# Nanobody variants against a Kribbella resolvase-like protein

The site on this resolvase-like protein from Kribbella poses a mixed chemical problem. Its largely helical surface places nonpolar side chains, which favor burial, beside acidic ones, which are costly to remove from water. All structures here are computed, and every outcome is a prediction drawn from a modeled interface rather than a measurement.

Target sequence: MHVPATPALGFVSMSFVRNTGELLAIRRQLKAFATEHRLQITKVYVEEPGPPSAAFDLLESLLESDGQPLVVPTLHHLAAIGHPLKIRDHLRRCTHEVLIATMPAERTC

Starting nanobody: QLQLVESGGGLVQAGGSMRLSCAASKNFIQSALGWHRQAPGKQRELVAKIDRGGIEMADSVKGRFTISRDNTKNTVYLQMNSLKVEDTAVYYCAAIFPLFPVERWGQGTQVTVSS

A model of the two together, with the target as the first chain:
């Protein structure tokens, strides 16, 4: 049985990413999470250090969408927008769920 | 992506009038547009903003400045009358989401009021 994927957007703040290699791993993690949850991430917004730019574009696209969820590596990435818990709660009130891609690249055993 | 371009600044004598324009590259219904100014050695301050809920004006400009919007041109205007030397500043157009602390700014336009 084939179930169509639901469109979603992704967001990453480089303030929580050490280097380009980690960014690539995070992108793969977001895609794997999306596939597992039957989502299609149509764009991942990446915020560079400095004045917010990608965060503005993300909000513009997300708020214009029909309830698309937002996928992030952890809630800390929302700090580029504002207080993470407040931003999550406000997005949820605007019908946009915030999903955390919790599949870590590495674990300590 | 929303881009903002200010125009209309320049030199004017005290008591004069000037109209600033802020052209948005696309529809701005999802965000509020406003004007801020920064005088030399001072912090940037709100002058006026306009959104779906109405207009907010700084006390220092009430009765002298007005803000308006032309949605067919995606443009917001600041009409400045009875200008004072104290109004001398760089004026910035900004777009904000009312409930999210994220902003986009134009490049600024200089307004100089001479006595």

Numbering is sequential along each chain and follows no antibody convention. Each variant is built on and compared with the reference, the best design so far.

## CDR3 and the nonpolar patch

The first variant combines the binder mutations E56S, F97S and E103I. In CDR3, F97 rests on target F56, L59, E60 and L63, and E103 grazes target P52 and F56; binder E56, in CDR2, has no stable contact. Predicted affinity falls sharply versus the reference. No reliable binding geometry emerges. Loss of the F97 ring is a likely cause, though it is not isolated.

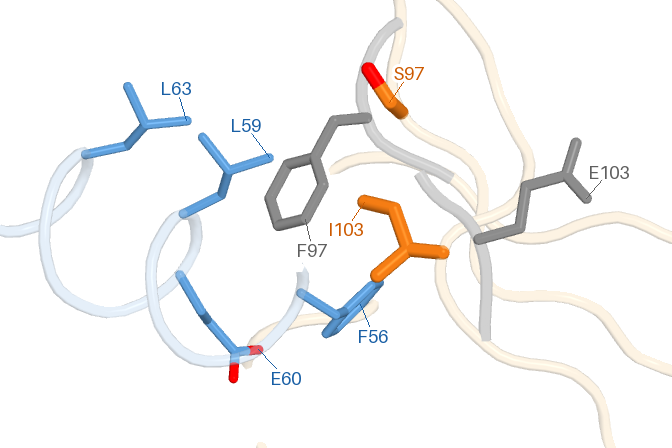
F97S and E103I overlaid on the reference pose near target F56, L59, E60 and L63, with old side chains gray, new ones orange and target residues blue. Here and below, any dashes link polar atoms that lie close in one sampled model; the text counts only contacts that most of the models share.

F100M and P101I alter adjacent CDR3 residues. F100 sits among target L59, L63, I81, I87, H90 and L91, while P101 meets target I81. Against the target, this variant is predicted to perform far worse than the reference. It cannot be placed with confidence, perhaps because both the packing and the loop's shape change.

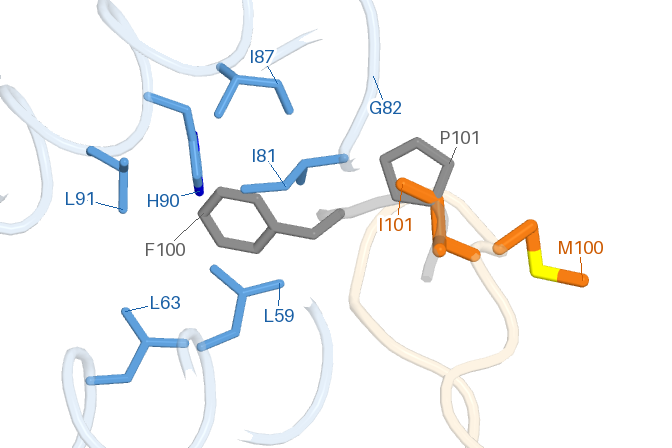
F100M and P101I overlaid on the reference pose near target L59, I81, I87 and H90.

F97Y adds a hydroxyl to the ring that contacts target F56, L59, E60 and L63. The prediction is a much worse binder. Its new contacts are uncertain, but the mostly nonpolar surroundings probably offer the hydroxyl too little room or no suitable partner.

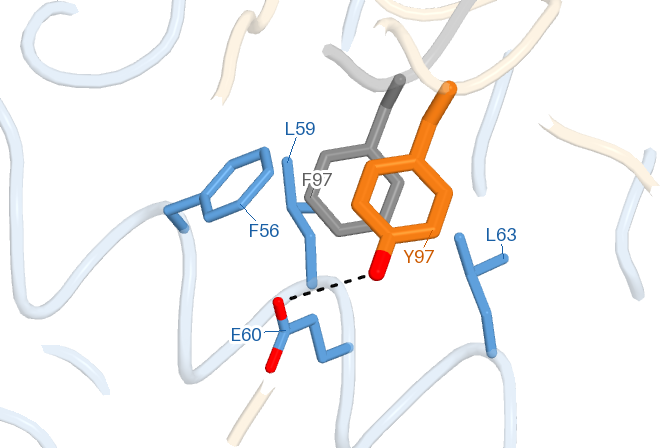
F97Y with target F56, L59, E60 and L63.

A95L, P101I and V102S all lie in CDR3. A95 touches target F56, P101 touches I81, and V102 meets A55, F56, L59 and I81. Computed affinity is greatly diminished, and no dependable pose results. Serine may forfeit valine's nonpolar packing, or either larger residue may crowd the loop.

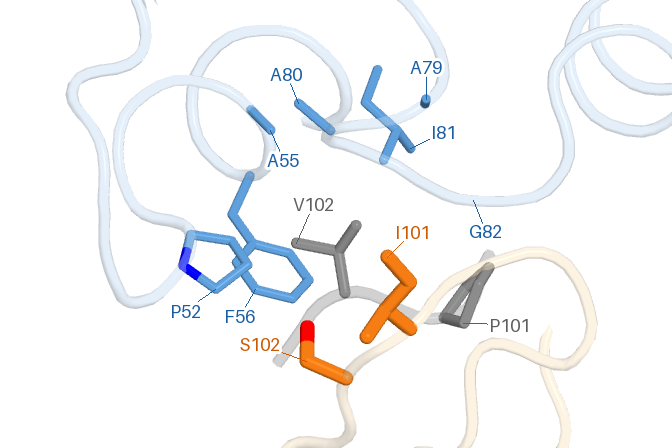
V102S and P101I with target A55, F56 and I81.

## CDR1 and the acidic residues

F28S and S31R replace CDR1 residues that have no persistent target contact. This variant is predicted to perform better than the reference and takes its place. S28 hydrogen-bonds to target E64, while R31 lies against target E60 and forms a salt bridge with it. A hydrogen-bond donor and a positive charge both suit carboxylates, so either mutation may contribute.

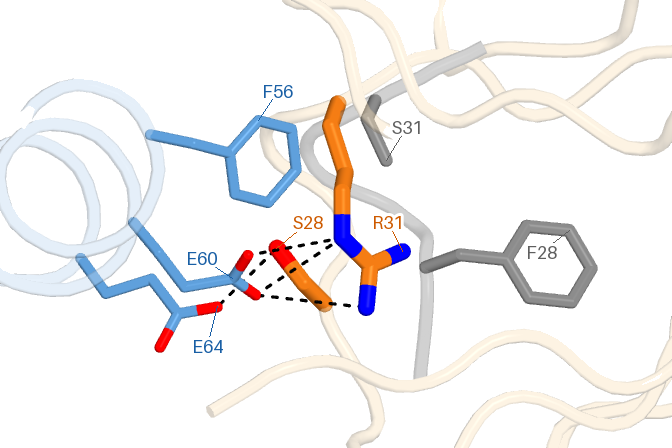
S31R and F28S with target F56, E60 and E64.

P101L and R104Y change the proline beside target I81 and a CDR3 arginine. R104 hydrogen-bonds to target S53, leans on F56 and forms a salt bridge with D57. The expected result is a far worse binder, with no trustworthy pose. Tyrosine cannot replace the charge pairing, which may add to any cost of losing proline.

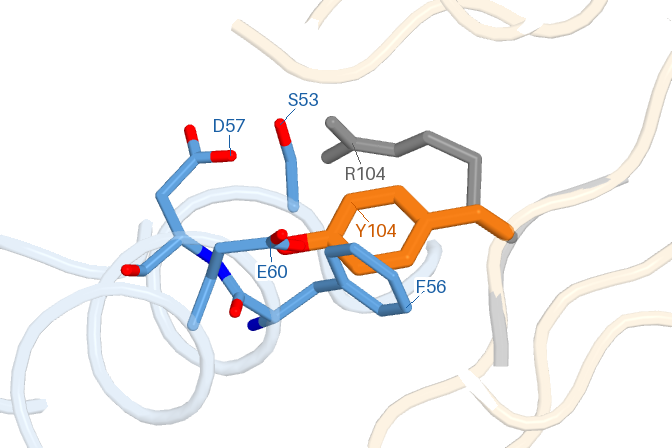
R104Y overlaid on the reference pose near target S53, F56 and D57.

## The CDR3 aromatics and their neighbors

F100M alone replaces the ring lodged among target L59, L63, I81, I87, H90 and L91. Modeled affinity drops steeply, and the binder's placement is unresolved. Methionine is also nonpolar, so this pocket appears to need phenylalanine's broad, rigid shape as well.

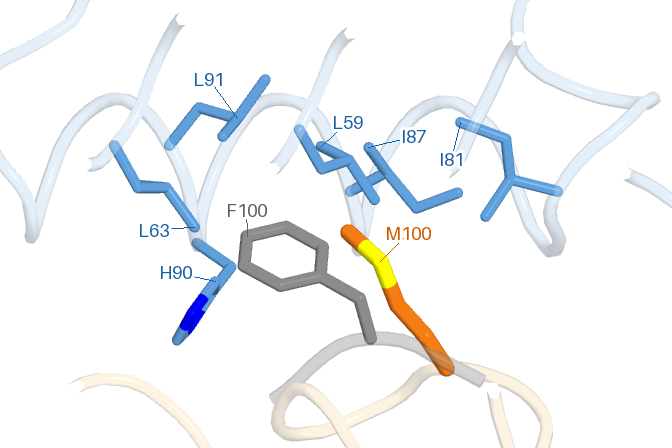
F100M with target L59, L63, I81, I87, H90 and L91.

S28I and F97S change the serine bonded to target E64 and the ring on target F56, L59, E60 and L63. The variant is predicted to perform far worse than the reference. No clear pose forms, as in the earlier F97S variant, which again suggests that the ring matters.

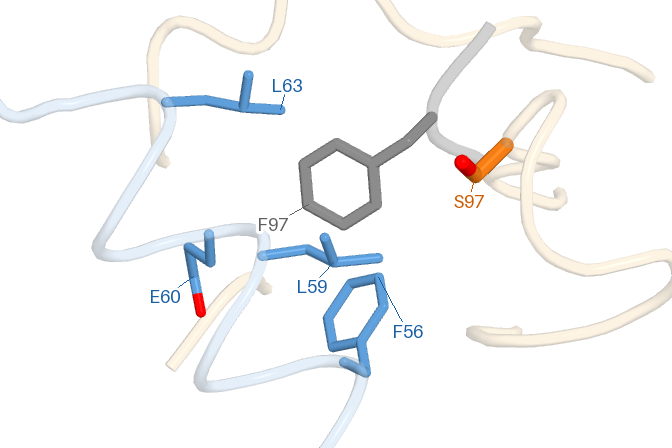
F97S with target F56, L59, E60 and L63.

F97L puts a branched side chain at the same position, and E103W replaces a residue that only brushes target F56. The prediction is a worse binder. L97 keeps target F56 and L59 but loses E60 and L63, and W103 stays marginal. Binder Q1 and S28 gain hydrogen bonds to target S53 and E60, respectively. Leucine's shorter reach may outweigh these gains.

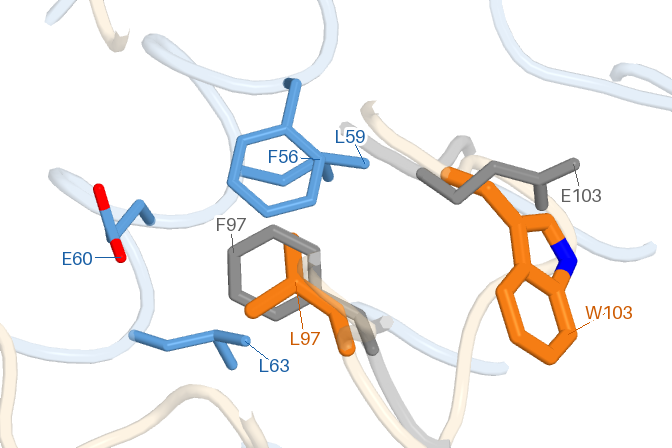
F97L and E103W with target F56, L59, E60 and L63.

N27R, F100W and V102L each enlarge a side chain. N27, in CDR1, grazes target E64; F100 occupies the pocket around target I87; and V102 contacts target F56, L59 and I81. Predicted affinity is much lower than the reference's, with no settled pose. Overfilling at position 100 or 102 is plausible.

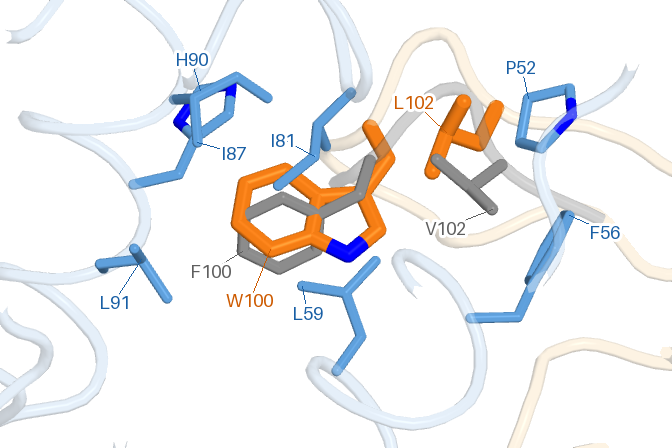
F100W and V102L with target F56, L59, I81, I87 and H90.

P101F, E103F and R104L make CDR3 more hydrophobic. P101 meets target I81, E103 skims F56, and R104 engages S53, F56 and D57. Against the target, the variant is expected to perform far worse. Its contacts cannot be assigned, but added nonpolar surface seems no substitute for the arginine's polar bonds or the proline's shape.

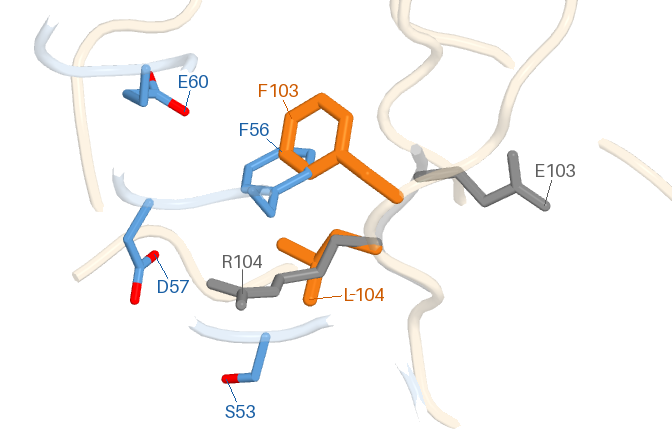
R104L and E103F overlaid on the reference pose near target S53, F56 and D57.

F97Y, E103D and R104G alter the ring on target L59 and L63, the glutamate near target F56 and the arginine paired with target D57. The computed outcome is a much worse binder without a reliable pose. F97Y alone does similar damage, so the cost of the other mutations is unknown.

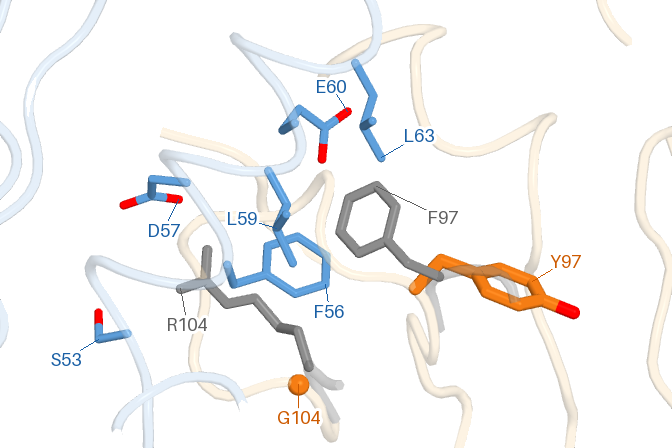
F97Y and R104G overlaid on the reference pose near target F56, D57, L59 and L63.

## Around target I81 and F56

S28N and P101T change the binder's contacts with target E64 and I81, respectively. Predicted affinity declines sharply. N28 keeps the hydrogen bond to E64 and rests on target E60 and E64, while T101 trades packing against I81 for a hydrogen bond to its backbone. These contacts do not readily explain the loss; proline's restraint on the loop may matter.

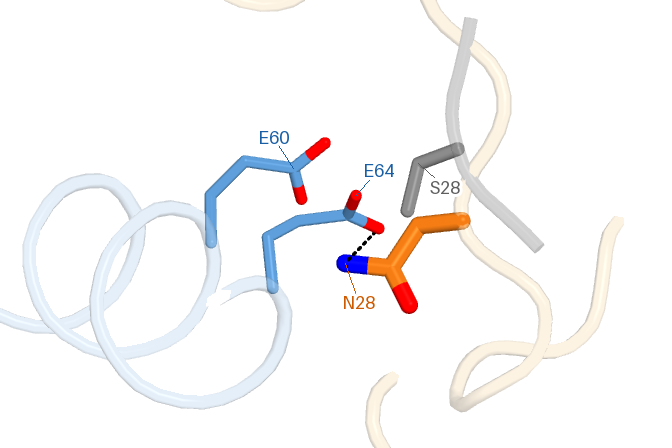
S28N with target E60 and E64.

P101L alone replaces the proline lying against target I81. This variant is predicted to perform worse than the reference. L101 only skims target I81 and G82 despite its greater size, suggesting that proline's compact ring fits the turn better.

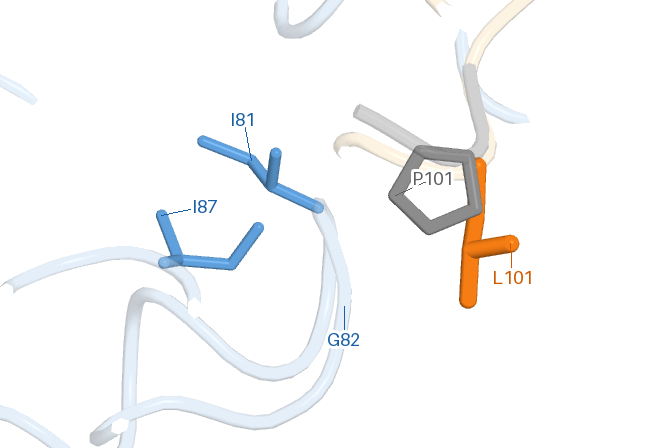
P101L with target I81, G82 and I87.

N27F and A95P replace a residue at the fringe of target E64 and the alanine against target F56. The prediction is a far worse binder, with no convincing placement. Proline lacks a backbone NH and may distort the base of CDR3, although N27F could also be responsible.

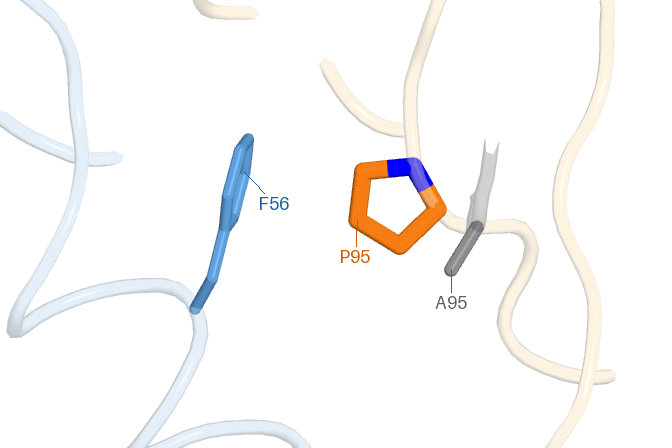
A95P with target F56.

A95M and E103Y add bulk near target F56, which A95 contacts and E103 scarcely reaches. Modeled affinity is diminished versus the reference. The new residues make much the same contacts as the old. Elsewhere, binder R31 gains a salt bridge to target E64, but binder Q1, S28 and Q30 lose their contacts with target D57, E64 and L63, respectively. The added bulk may shift how the binder sits.

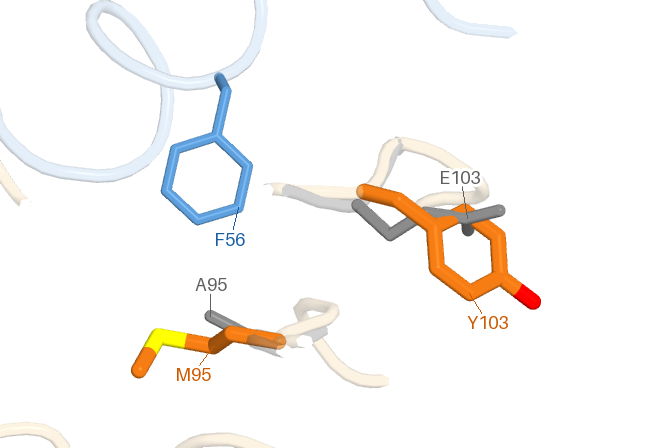
A95M and E103Y with target F56.

## The polar rim and adjoining loop positions

I29S replaces a CDR1 isoleucine with no stable target contact. The variant is predicted to perform better and becomes the reference. S29 hydrogen-bonds to target E64 through its own backbone, so the smaller side chain may help by letting the loop reposition.

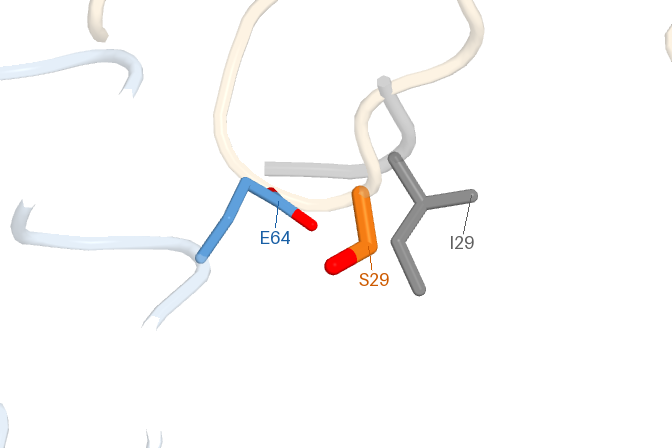
I29S with target E64.

R31A and R104Y replace the arginines that form salt bridges with target E60 and D57, respectively. The expected result is a much worse binder, and its pose is undetermined. Lost charge complementarity is the likely reason, though the two mutations cannot be separated.

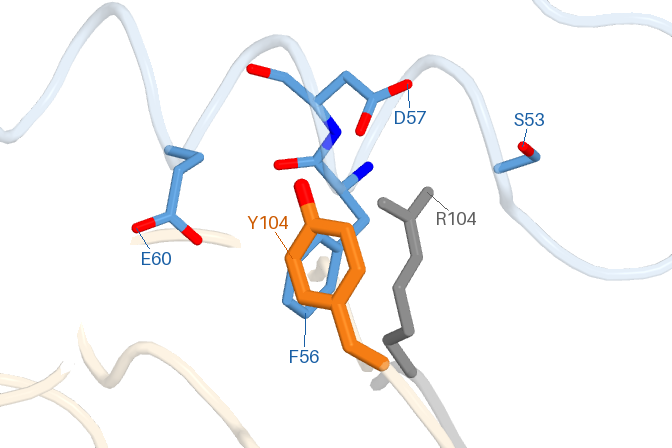
R104Y overlaid on the reference pose near target S53, F56, D57 and E60.

S29I restores isoleucine where the binder's backbone bonds to target E64, while A32Y in CDR1 and I96F in CDR3 enlarge residues with no persistent target contact. Predicted affinity improves over the reference, and all three mutations are kept. None of the new residues holds a steady target contact, but binder R31 gains packing against target F56 and binder R104 gains a hydrogen bond to target S53. The aromatics may brace the loops, although direct contacts do not explain the gain.

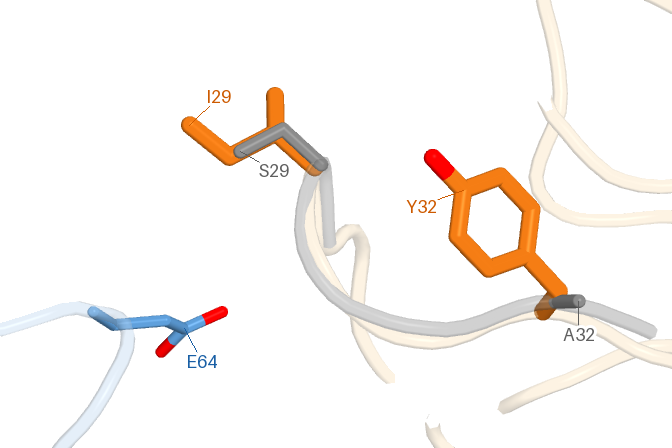
S29I and A32Y with target E64.

## The assembled interface

This last variant is the best overall and is predicted to bind far better than the start. It carries F28S, S31R, A32Y and I96F.

Final nanobody: QLQLVESGGGLVQAGGSMRLSCAASKNSIQRYLGWHRQAPGKQRELVAKIDRGGIEMADSVKGRFTISRDNTKNTVYLQMNSLKVEDTAVYYCAAFFPLFPVERWGQGTQVTVSS

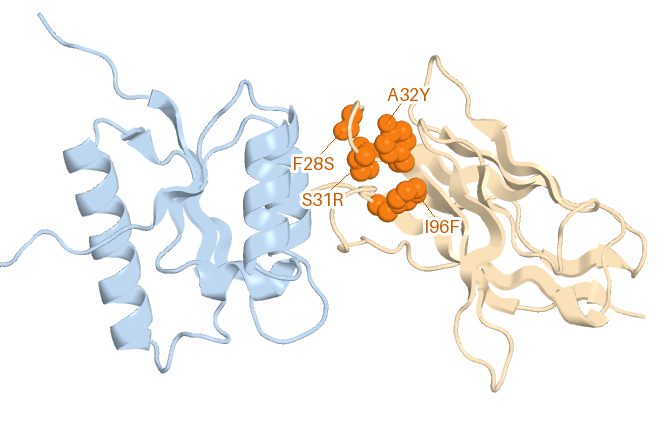
The final complex, with the target pale blue, the binder pale orange and side chains that differ from the start as orange spheres.

The predictions favor a closely fitted nonpolar CDR3. Binder F97 covers target F56, L59, E60 and L63, and binder F100 fills the pocket lined by target L59, L63, I81, I87, H90 and L91. Single mutations support phenylalanine at both positions and proline at 101, against target I81. Small nonpolar residues at binder A95 and V102 also appear preferred, though that evidence comes only from combined mutations.

Around this core, the predictions favor arginines at binder positions 31 and 104, paired with target E60 and D57. Serine at 28 and aromatics at 32 and 96 accompany predicted gains without individual proof, and hydrogen bonds to target E64 seem optional, since the final design lacks them. The changes to avoid are a hydroxyl or a smaller side chain at 97, a flexible chain at 100 and replacement of P101, and probably also extra bulk at 95 or 100 and removal of the arginines.